Scientist: The target is a bacterial RelE/ParE family toxin from a type II toxin-antitoxin system: MPFTLHYHPAVRVEDLPLIDRKIKDRIRKAIEERLQTAPQDYGVPLRKSLKGYWKLRVGDYRVVFKIVESEVWILGIRHRKSVYMEIGAGM

The starting binder is an antibody Fv: VH: QVQLVQSGAEVKKPGASVKVSCKAFGYTFTNNTIHWVRQAPGQGLEWVGWIKPASGATRYAQKFQGRVTMTRDTSISTAYMELSRLRSDDTAVYYCARLYKGKFYILKMYWGQGTMVTVSS VL: DIQMTQSPSSVSASVGDRVTIACQASQSVDDYLNWYQQRPGKAPQLLIYKASSLESGVPSRFSGSGSGTDFTLTINSLQPEDFATYYCQQLYDLPITFGGGTKLEIK

A model of the two together, with the target as the first chain:
Amino acid sequence: MPFTLHYHPAVRVEDLPLIDRKIKDRIRKAIEERLQTAPQDYGVPLRKSLKGYWKLRVGDYRVVFKIVESEVWILGIRHRKSVYMEIGAGM
Amino acid sequence: QVQLVQSGAEVKKPGASVKVSCKAFGYTFTNNTIHWVRQAPGQGLEWVGWIKPASGATRYAQKFQGRVTMTRDTSISTAYMELSRLRSDDTAVYYCARLYKGKFYILKMYWGQGTMVTVSS
Amino acid sequence: DIQMTQSPSSVSASVGDRVTIACQASQSVDDYLNWYQQRPGKAPQLLIYKASSLESGVPSRFSGSGSGTDFTLTINSLQPEDFATYYCQQLYDLPITFGGGTKLEIK
């Protein structure tokens, strides 16, 4: 049963500009192949202040997402060193 | 209350540099990207670039690449924009603005009061 | 770059009138479009976000509509405090771009 993917608009204007084109393509394909079909199988649940959120590892990058029924909400795409900065604010 | 407070007006000669500050109050400074936007007298709004206060990462509009540097000091919740090799057409009000990210698809921008920079010979 | 075209560039209207301001993007920005009011000597103030959502504290006489490339700000029953310049802004892609503005003047 496929999930509907949604991207927070900040991903395009804040996260993607910092990522090389080839790496962006790899991340996009991983999101479509893994999170569209089985987000709970490929994702790792986060804890503490980020409880209810998930991450997907793609190389040195992390995709932070939330699962709501049959929808996957992509909230951040960031280098593993900075992945948890700003995500808890207002989300 | 949440606000951005900018440094005072500046008068500069062509070829000089200017550094405008933007101090954040009422929210966690590192949680939101700070954008800089300028407005020449009687003109529209022009995006200069942004800085992520947490990491210090920046992006600049191509027009300003090589002349603008954005920095921050997280210990005093302050962002800075420095513009070098000033020309008369850099005369403008310079705004800082925080990009608030709300749940789901929400992006909102909240602005400081502006800093007038006048470049004249 | 995504160009934002506002029309008209100015409009003259009376208190009580209904005014419509158009904003057109050179390519789809989905609904990542905000509207601002700027009074003389003041910073822009957010009115509408996500094309049609009213910012807290903004009077209900303001409304926004549209998606993709064509957007509209409507002000019903103009008040004296509404005479200002209005800007649309796309937040879809960098560089962030604004419409050229619409100056609303009292008749």
């Amino acid at each position: 049963m496929p999930f509907t993917l949604h991207y927070h608009p900040a991903v395009r204007v804040e996260d993607l500009p910092l990522i090389d084109r080839k790496i962006k393509d790899r991340i996009r394909k991983a999101i479509e192949e893994r999170l569209q079909t089985a987000p709970q199988d490929y994702g790792v649940p986060l804890r503490k202040s980020l409880k209810g959120y998930w991450k997907l590892r793609v190389g040195d990058y992390r995709v932070v997402f939330k699962i709501v029924e049959s929808e996957v909400w992509i909230l951040g795409i960031r280098h593993r060193k900075s992945v948890y900065m700003e995500i808890g604010a207002g989300m | 209350q949440v606000q951005l407070v900018q440094s005072g007006a500046e008068v500069k000669k062509p070829g000089a540099s200017v550094k405008v500050s933007c101090k954040a109050f009422g929210y966690t400074f590192t949680n939101n990207t700070i954008h800089w936007v300028r407005q020449a007298p009687g003109q529209g709004l022009e995006w200069v670039g942004w800085i992520k206060p947490a990491s210090g990462a920046t992006r600049y509009a191509q027009k300003f690449q090589g002349r603008v540097t954005m920095t921050r000091d997280t210990s005093i919740s302050t962002a800075y924009m420095e513009l070098s090799r000033l020309r008369s057409d850099d005369t403008a009000v310079y705004y800082c603005a925080r990009l608030y990210k709300g749940k789901f698809y929400i992006l909102k921008m909240y602005w400081g009061q502006g800093t007038m920079v006048t470049v004249s010979s | 770059d995504i160009q934002m075209t506002q029309s008209p560039s100015s409009v003259s209207a009376s208190v009580g009138d209904r005014v419509t301001i158009a904003c057109q993007a050179s390519q789809s920005v989905d609904d990542y479009l905000n509207w601002y009011q700027q009074r003389p000597g003041k910073a822009p103030q957010l009115l509408i976000y996500k094309a049609s959502s009213l910012e807290s504290g903004v009077p209900s006489r303001f409304s926004g509509s549209g998606s993709g490339t064509d957007f509209t700000l409507t002000i019903n029953s103009l008040q004296p405090e509404d005479f200002a310049t209005y800007y649309c802004q796309q937040l879809y892609d960098l560089p962030i771009t604004f419409g050229g503005g619409t100056k609303l003047e009292i008749k």

Where do they meet?

Colleague: I mark binder residues HC or LC, numbered sequentially along the heavy or light chain; unmarked residues are the target's. The site centres on the helical stretch from P9 to L18. HC K52 and HC K101 pair with E14 and E86, HC W50 lies against E14 and L18, and the LC meets P9, R12, V13 and P17. None of these binders has been made or tested; structures and outcomes alike are computed.

Scientist: Is HC L99I/LC Y32L worth making as a first step?

Colleague: Not for binding; little difference is expected. LC L32 still covers P9, while HC I99 only grazes E14. HC T33 gains packing there, perhaps compensating. The starting design remains the incumbent, which only an improvement replaces.

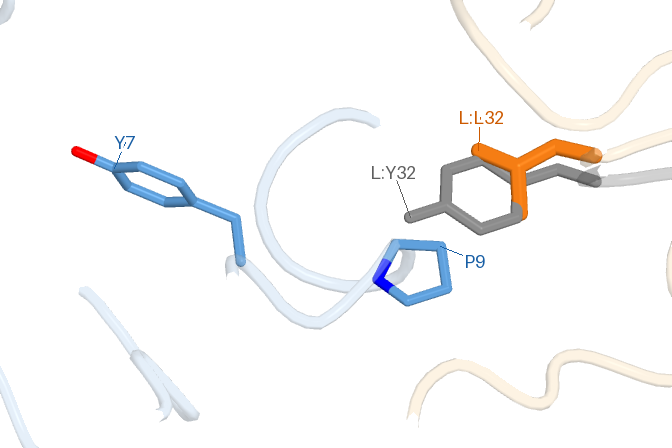
LC Y32L near Y7 and P9, with the old side chain gray, the new orange and target residues blue. Here and below, any dashes link polar atoms that lie close in one sampled model; the discussion ignores those that don't recur across predictions.

Scientist: Does HC K101M/LC Y92D favour or disfavour binding?

Colleague: It strongly disfavours predicted binding, and no reliable pose emerges. Methionine cannot make the salt bridges from HC K101 to E14 and E86, and aspartate lacks the ring LC Y92 lays against R12. Either loss could matter.

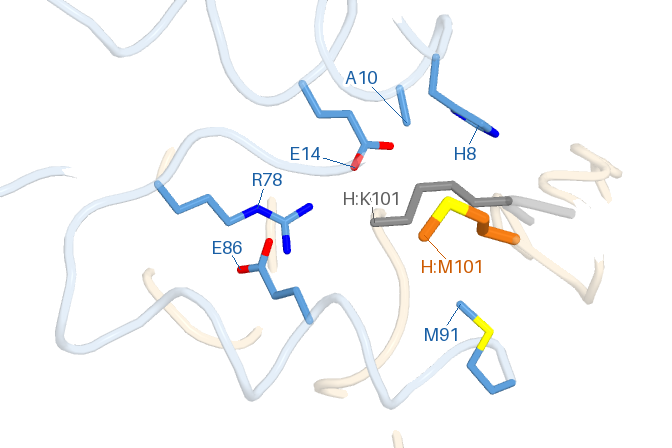
HC K101M with A10, E14, R78 and E86.

Scientist: Any binding penalty from HC L99D/LC L94Y?

Colleague: Yes, a large predicted one, with the binder's placement uncertain. Aspartate may repel E14, which HC L99 touches, and tyrosine may crowd the LC L94 spot on V13 and P17.

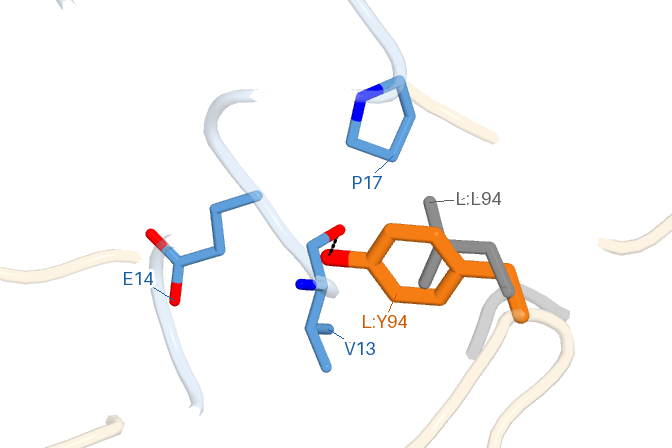
LC L94Y beside V13, E14 and P17.

Scientist: Is HC Y100K/LC L91Y a gain, a loss or neutral?

Colleague: Neutral, as modelled. Neither residue at HC 100 holds the target steadily. LC Y91 reaches P9 where leucine only brushes V13, but HC L99 loses its packing on E14.

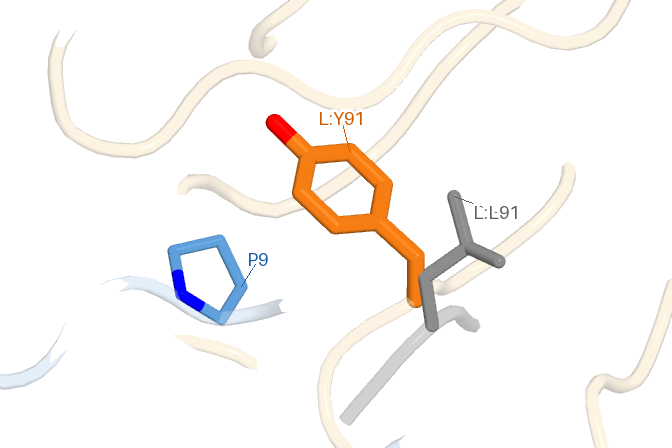
LC L91Y beside P9.

Scientist: How does HC K101Q/K103D/Y105R stack up against the incumbent?

Colleague: Far behind in predicted binding, with no dependable pose. It removes the positive charge facing E14 and E86 and the ring against H6, P9 and W73. HC K103 holds G90 through its backbone, so its charge reversal is harder to interpret.

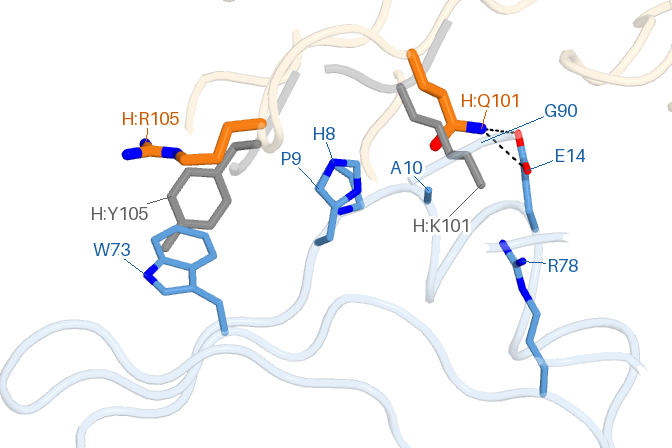
HC K101Q/Y105R with P9, E14 and W73.

Scientist: Is HC T33H/W50Y/G102S worth making?

Colleague: Probably not; binding is predicted to fall sharply. The original residues hydrogen-bond to E14, the V13 backbone and H8, respectively. Without a trustworthy new pose, I cannot say which is disturbed.

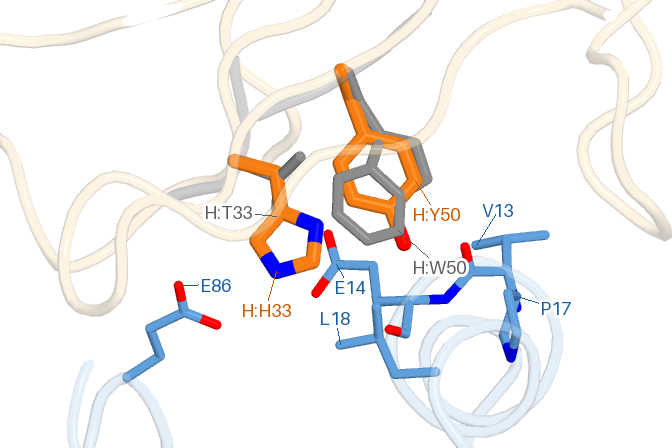
HC T33H/W50Y overlaid on the earlier pose, near V13, E14 and L18.

Scientist: Which way does HC W50H/A54I/LC Y92E move binding?

Colleague: Steeply down, by prediction, leaving no settled pose. Histidine offers E14 and L18 less surface, and isoleucine adds bulk by M85. Glutamate could attract R12, but gives up the aromatic packing there.

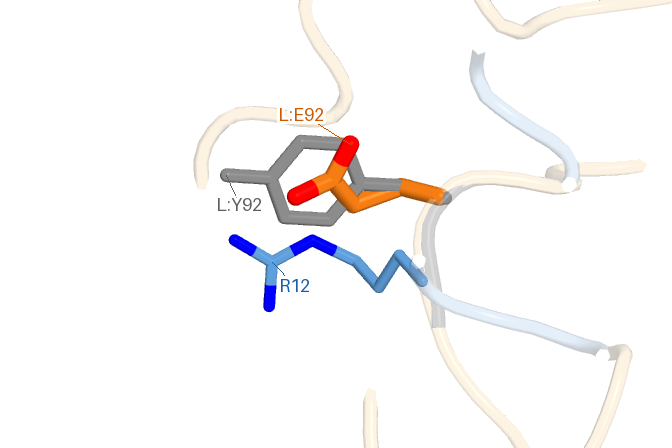
LC Y92E overlaid on the earlier pose, beside R12.

Scientist: Does LC L91H/L94F cost any binding?

Colleague: None is predicted, and no bonus either. LC H91 reaches P9, while LC F94 keeps P17 and leaves V13 to LC I96. HC W50 loses its hydrogen bond to V13, so the trades may cancel.

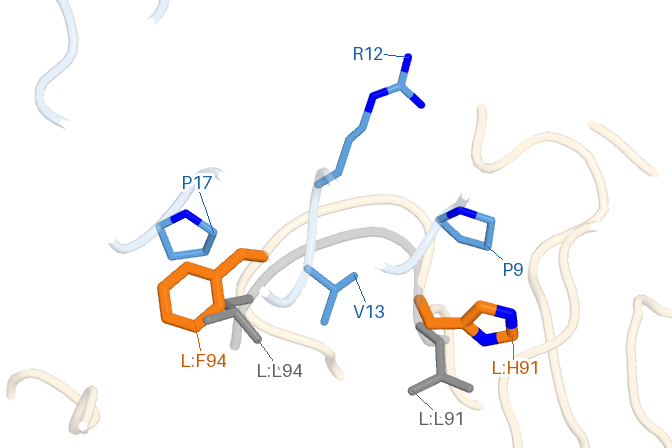
LC L91H/L94F with P9, V13 and P17.

Scientist: How would you label HC T30M/A54S?

Colleague: A predicted gain, and it becomes the incumbent. Serine keeps alanine's contact with M85 and adds a hydrogen bond to E86. That small hydroxyl is a plausible reason, since HC 30 only skims E86 before and after, but neither change appears alone.

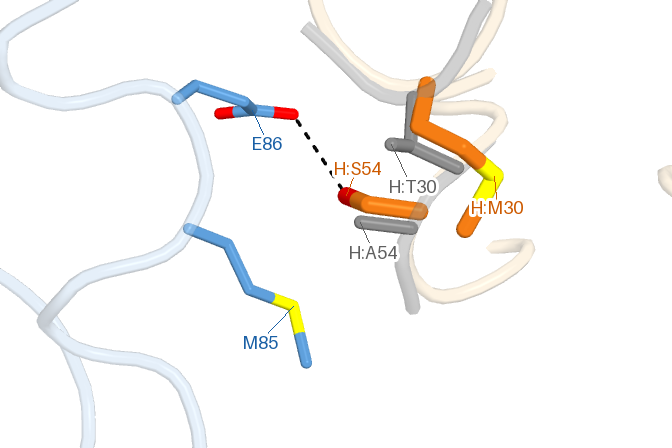
HC T30M/A54S beside M85 and E86.

Scientist: Where does HC Y100F/K101Q/Y105R stand against this incumbent?

Colleague: Far behind, as computed, with no credible pose. Again the salt bridges from HC K101 and the ring on W73 go together, so their contributions stay entangled. HC Y100 has no steady contact to lose.

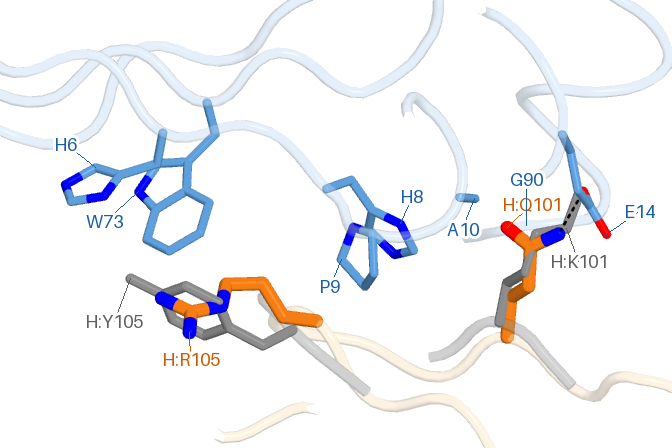
HC K101Q/Y105R with H6, E14 and W73.

Scientist: Would HC G102F/L107P be worthwhile?

Colleague: Probably not; a large loss is predicted, and the pose is unresolved. The HC G102 backbone bonds to H8, and HC L107 covers P9 and A10. Removing a flexible glycine while adding a rigid proline may distort this loop.

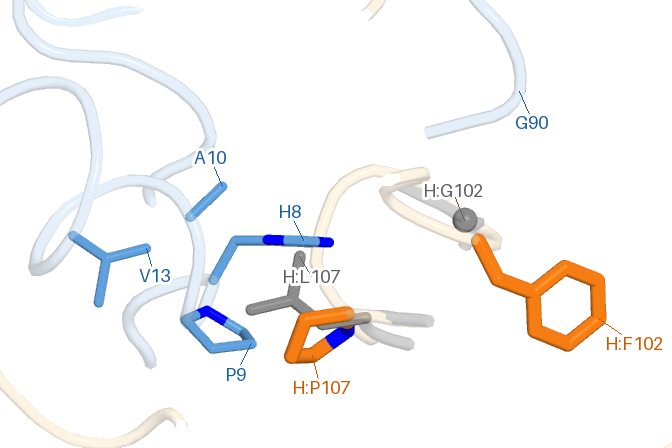
HC G102F/L107P overlaid on the earlier pose, near H8, P9 and A10.

Scientist: Does HC W50I/K103F/Y105E help or hinder?

Colleague: It hinders predicted binding. HC I50 keeps L18 but loses E14 and the V13 hydrogen bond. HC F103 lets go of G90 and M91, while HC E105 stays on W73 and swaps a bond to H6 for a backbone bond to H8. HC K52 also loses E14.

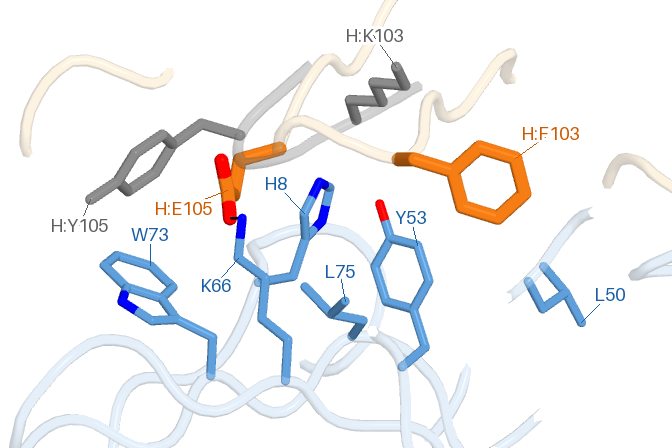
HC K103F/Y105E near H8, Y53 and W73, with the old binder overlaid on the new pose.

Scientist: Any penalty from HC W50I/S54N?

Colleague: Yes, one is predicted. HC N54 keeps the E86 bond but leaves M85. Again HC I50 holds only L18 and HC K52 loses E14, suggesting that tryptophan also supports the neighbouring salt bridge.

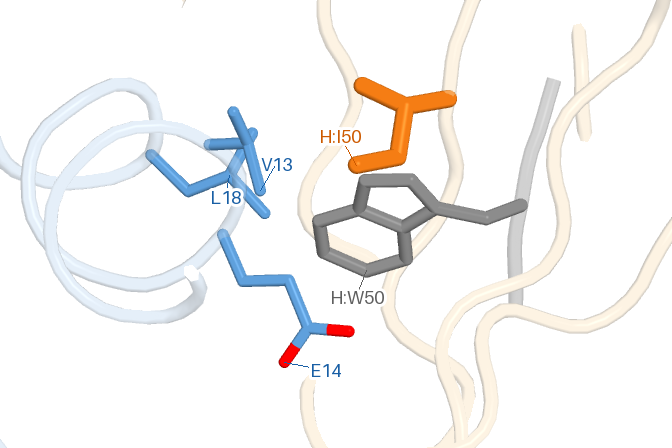
HC W50I with V13, E14 and L18.

Scientist: Gain, loss or neutral for HC T33H/K101R/L107P?

Colleague: A predicted gain, giving a new incumbent with a shifted pose. HC R101 bridges E14 and D15 instead of E14 and E86, and bonds to the L75 backbone; arginine's broad charged group suits several partners. HC H33 keeps the E14 bond and adds packing, and HC H35 joins in, while HC K52 leaves E14 and D15. HC P107 keeps P9, and HC L99 picks up A10. HC T33H and HC L107P both occur in earlier losses, so context seems to matter.

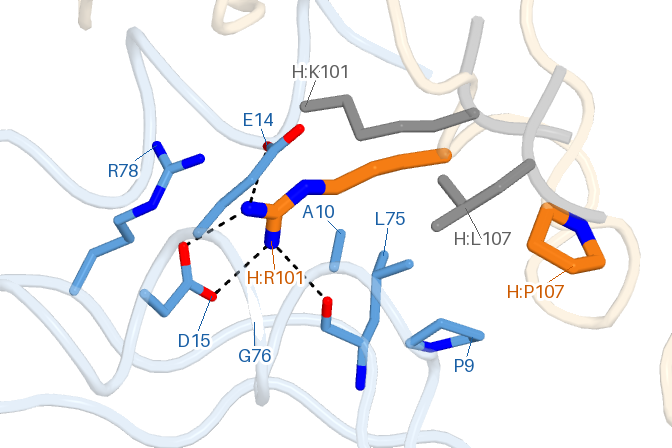
HC K101R/L107P with P9, E14, D15 and L75.

Scientist: How does HC Y100F/G102F/F104P compare with that?

Colleague: Ahead in predicted binding, so it takes over as incumbent. Where glycine barely reaches M91, HC F102 settles against hydrophobic V64, L75 and I87. HC F100 retains a backbone bond to H8, which needs no hydroxyl, and HC P104 gives up only a faint touch on K66. The shifted pose may explain why HC G102F/L107P is now accommodated, though no change is isolated.

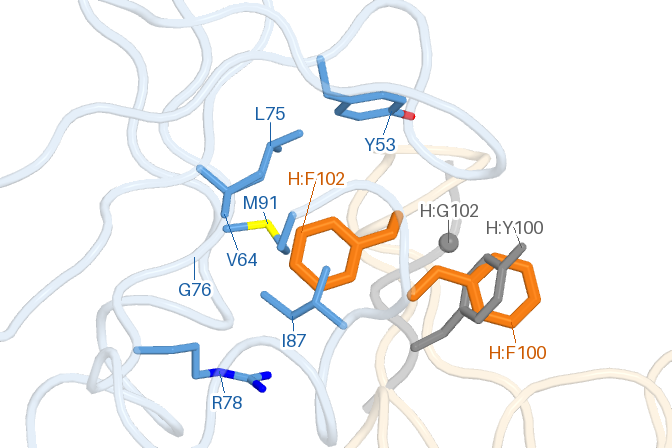
HC Y100F/G102F with V64, L75 and I87.

Scientist: Is LC L94F/I96L worth adding?

Colleague: Probably not; binding is predicted to fall. LC L96 packs better on V13, but LC F94 only skims V13 and P17, where leucine sits firmly. LC L94F also appears in a neutral pair, so any cost may depend on its surroundings.

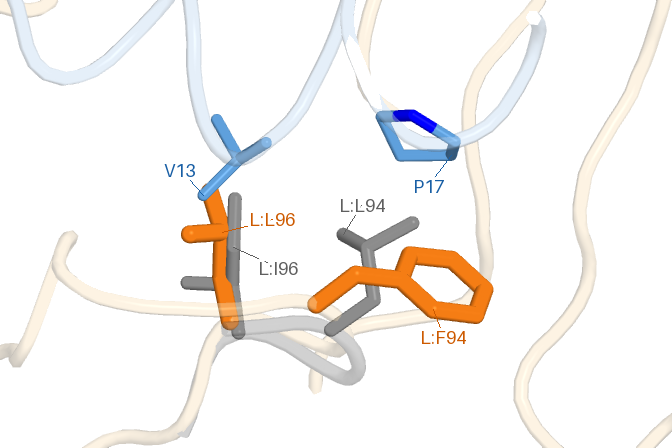
LC L94F/I96L beside V13 and P17.

Scientist: Does HC Y105F/LC Y32D/LC Y92V favour or disfavour binding?

Colleague: It disfavours it, by prediction. LC D32 and LC D30 gain salt bridges to R12, but the tyrosine's hold on Y7 disappears, and LC V92 hardly reaches R12. HC F105 keeps H8, W73 and L75 but loses K66. The added charge pairs apparently cannot repay the lost packing and hydrogen bonds.

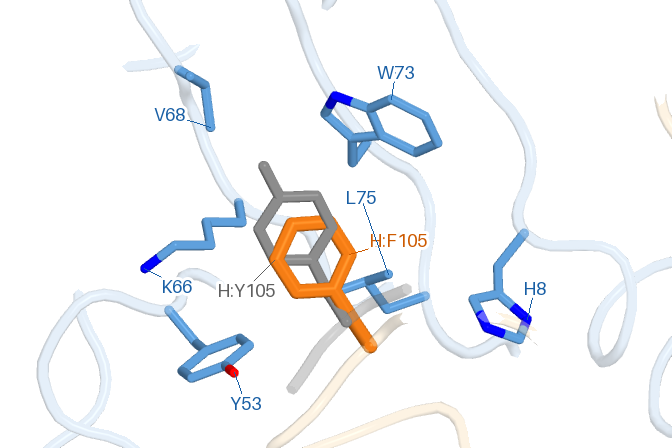
HC Y105F with H8, K66, W73 and L75.

Scientist: Which design comes out best overall?

Colleague: The one carrying HC T30M/T33H/A54S/Y100F/K101R/G102F/F104P/L107P, with the LC unchanged. It has a confidently modelled interface and is predicted to bind far better than the start: VH: QVQLVQSGAEVKKPGASVKVSCKAFGYTFMNNHIHWVRQAPGQGLEWVGWIKPSSGATRYAQKFQGRVTMTRDTSISTAYMELSRLRSDDTAVYYCARLFRFKPYIPKMYWGQGTMVTVSS VL: DIQMTQSPSSVSASVGDRVTIACQASQSVDDYLNWYQQRPGKAPQLLIYKASSLESGVPSRFSGSGSGTDFTLTINSLQPEDFATYYCQQLYDLPITFGGGTKLEIK

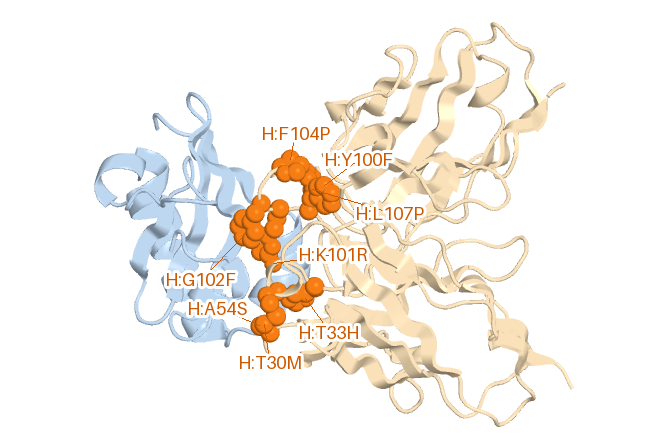
The whole final complex, target pale blue and binder pale orange, with changed side chains as orange spheres.

Scientist: So what does this target want from a binder?

Colleague: The predictions favour positive charge and hydrogen-bond donors around its acidic patch: arginine at HC 101 for E14 and D15, histidines at HC 33 and HC 35 for E14, and HC K52 with a small polar HC S54 for E86. They also favour aromatic packing, with HC W50 on E14 and L18, HC F102 on V64, L75 and I87, HC Y105 on W73, and LC Y32 and LC Y92 around R12. Leucine suits LC 94, against V13 and P17.

They argue against neutralising HC 101, shrinking HC W50, placing an acid beside E14, or trading those interface tyrosines for charged residues. Every step combines changes, so these preferences are inferences, and they can shift with the pose.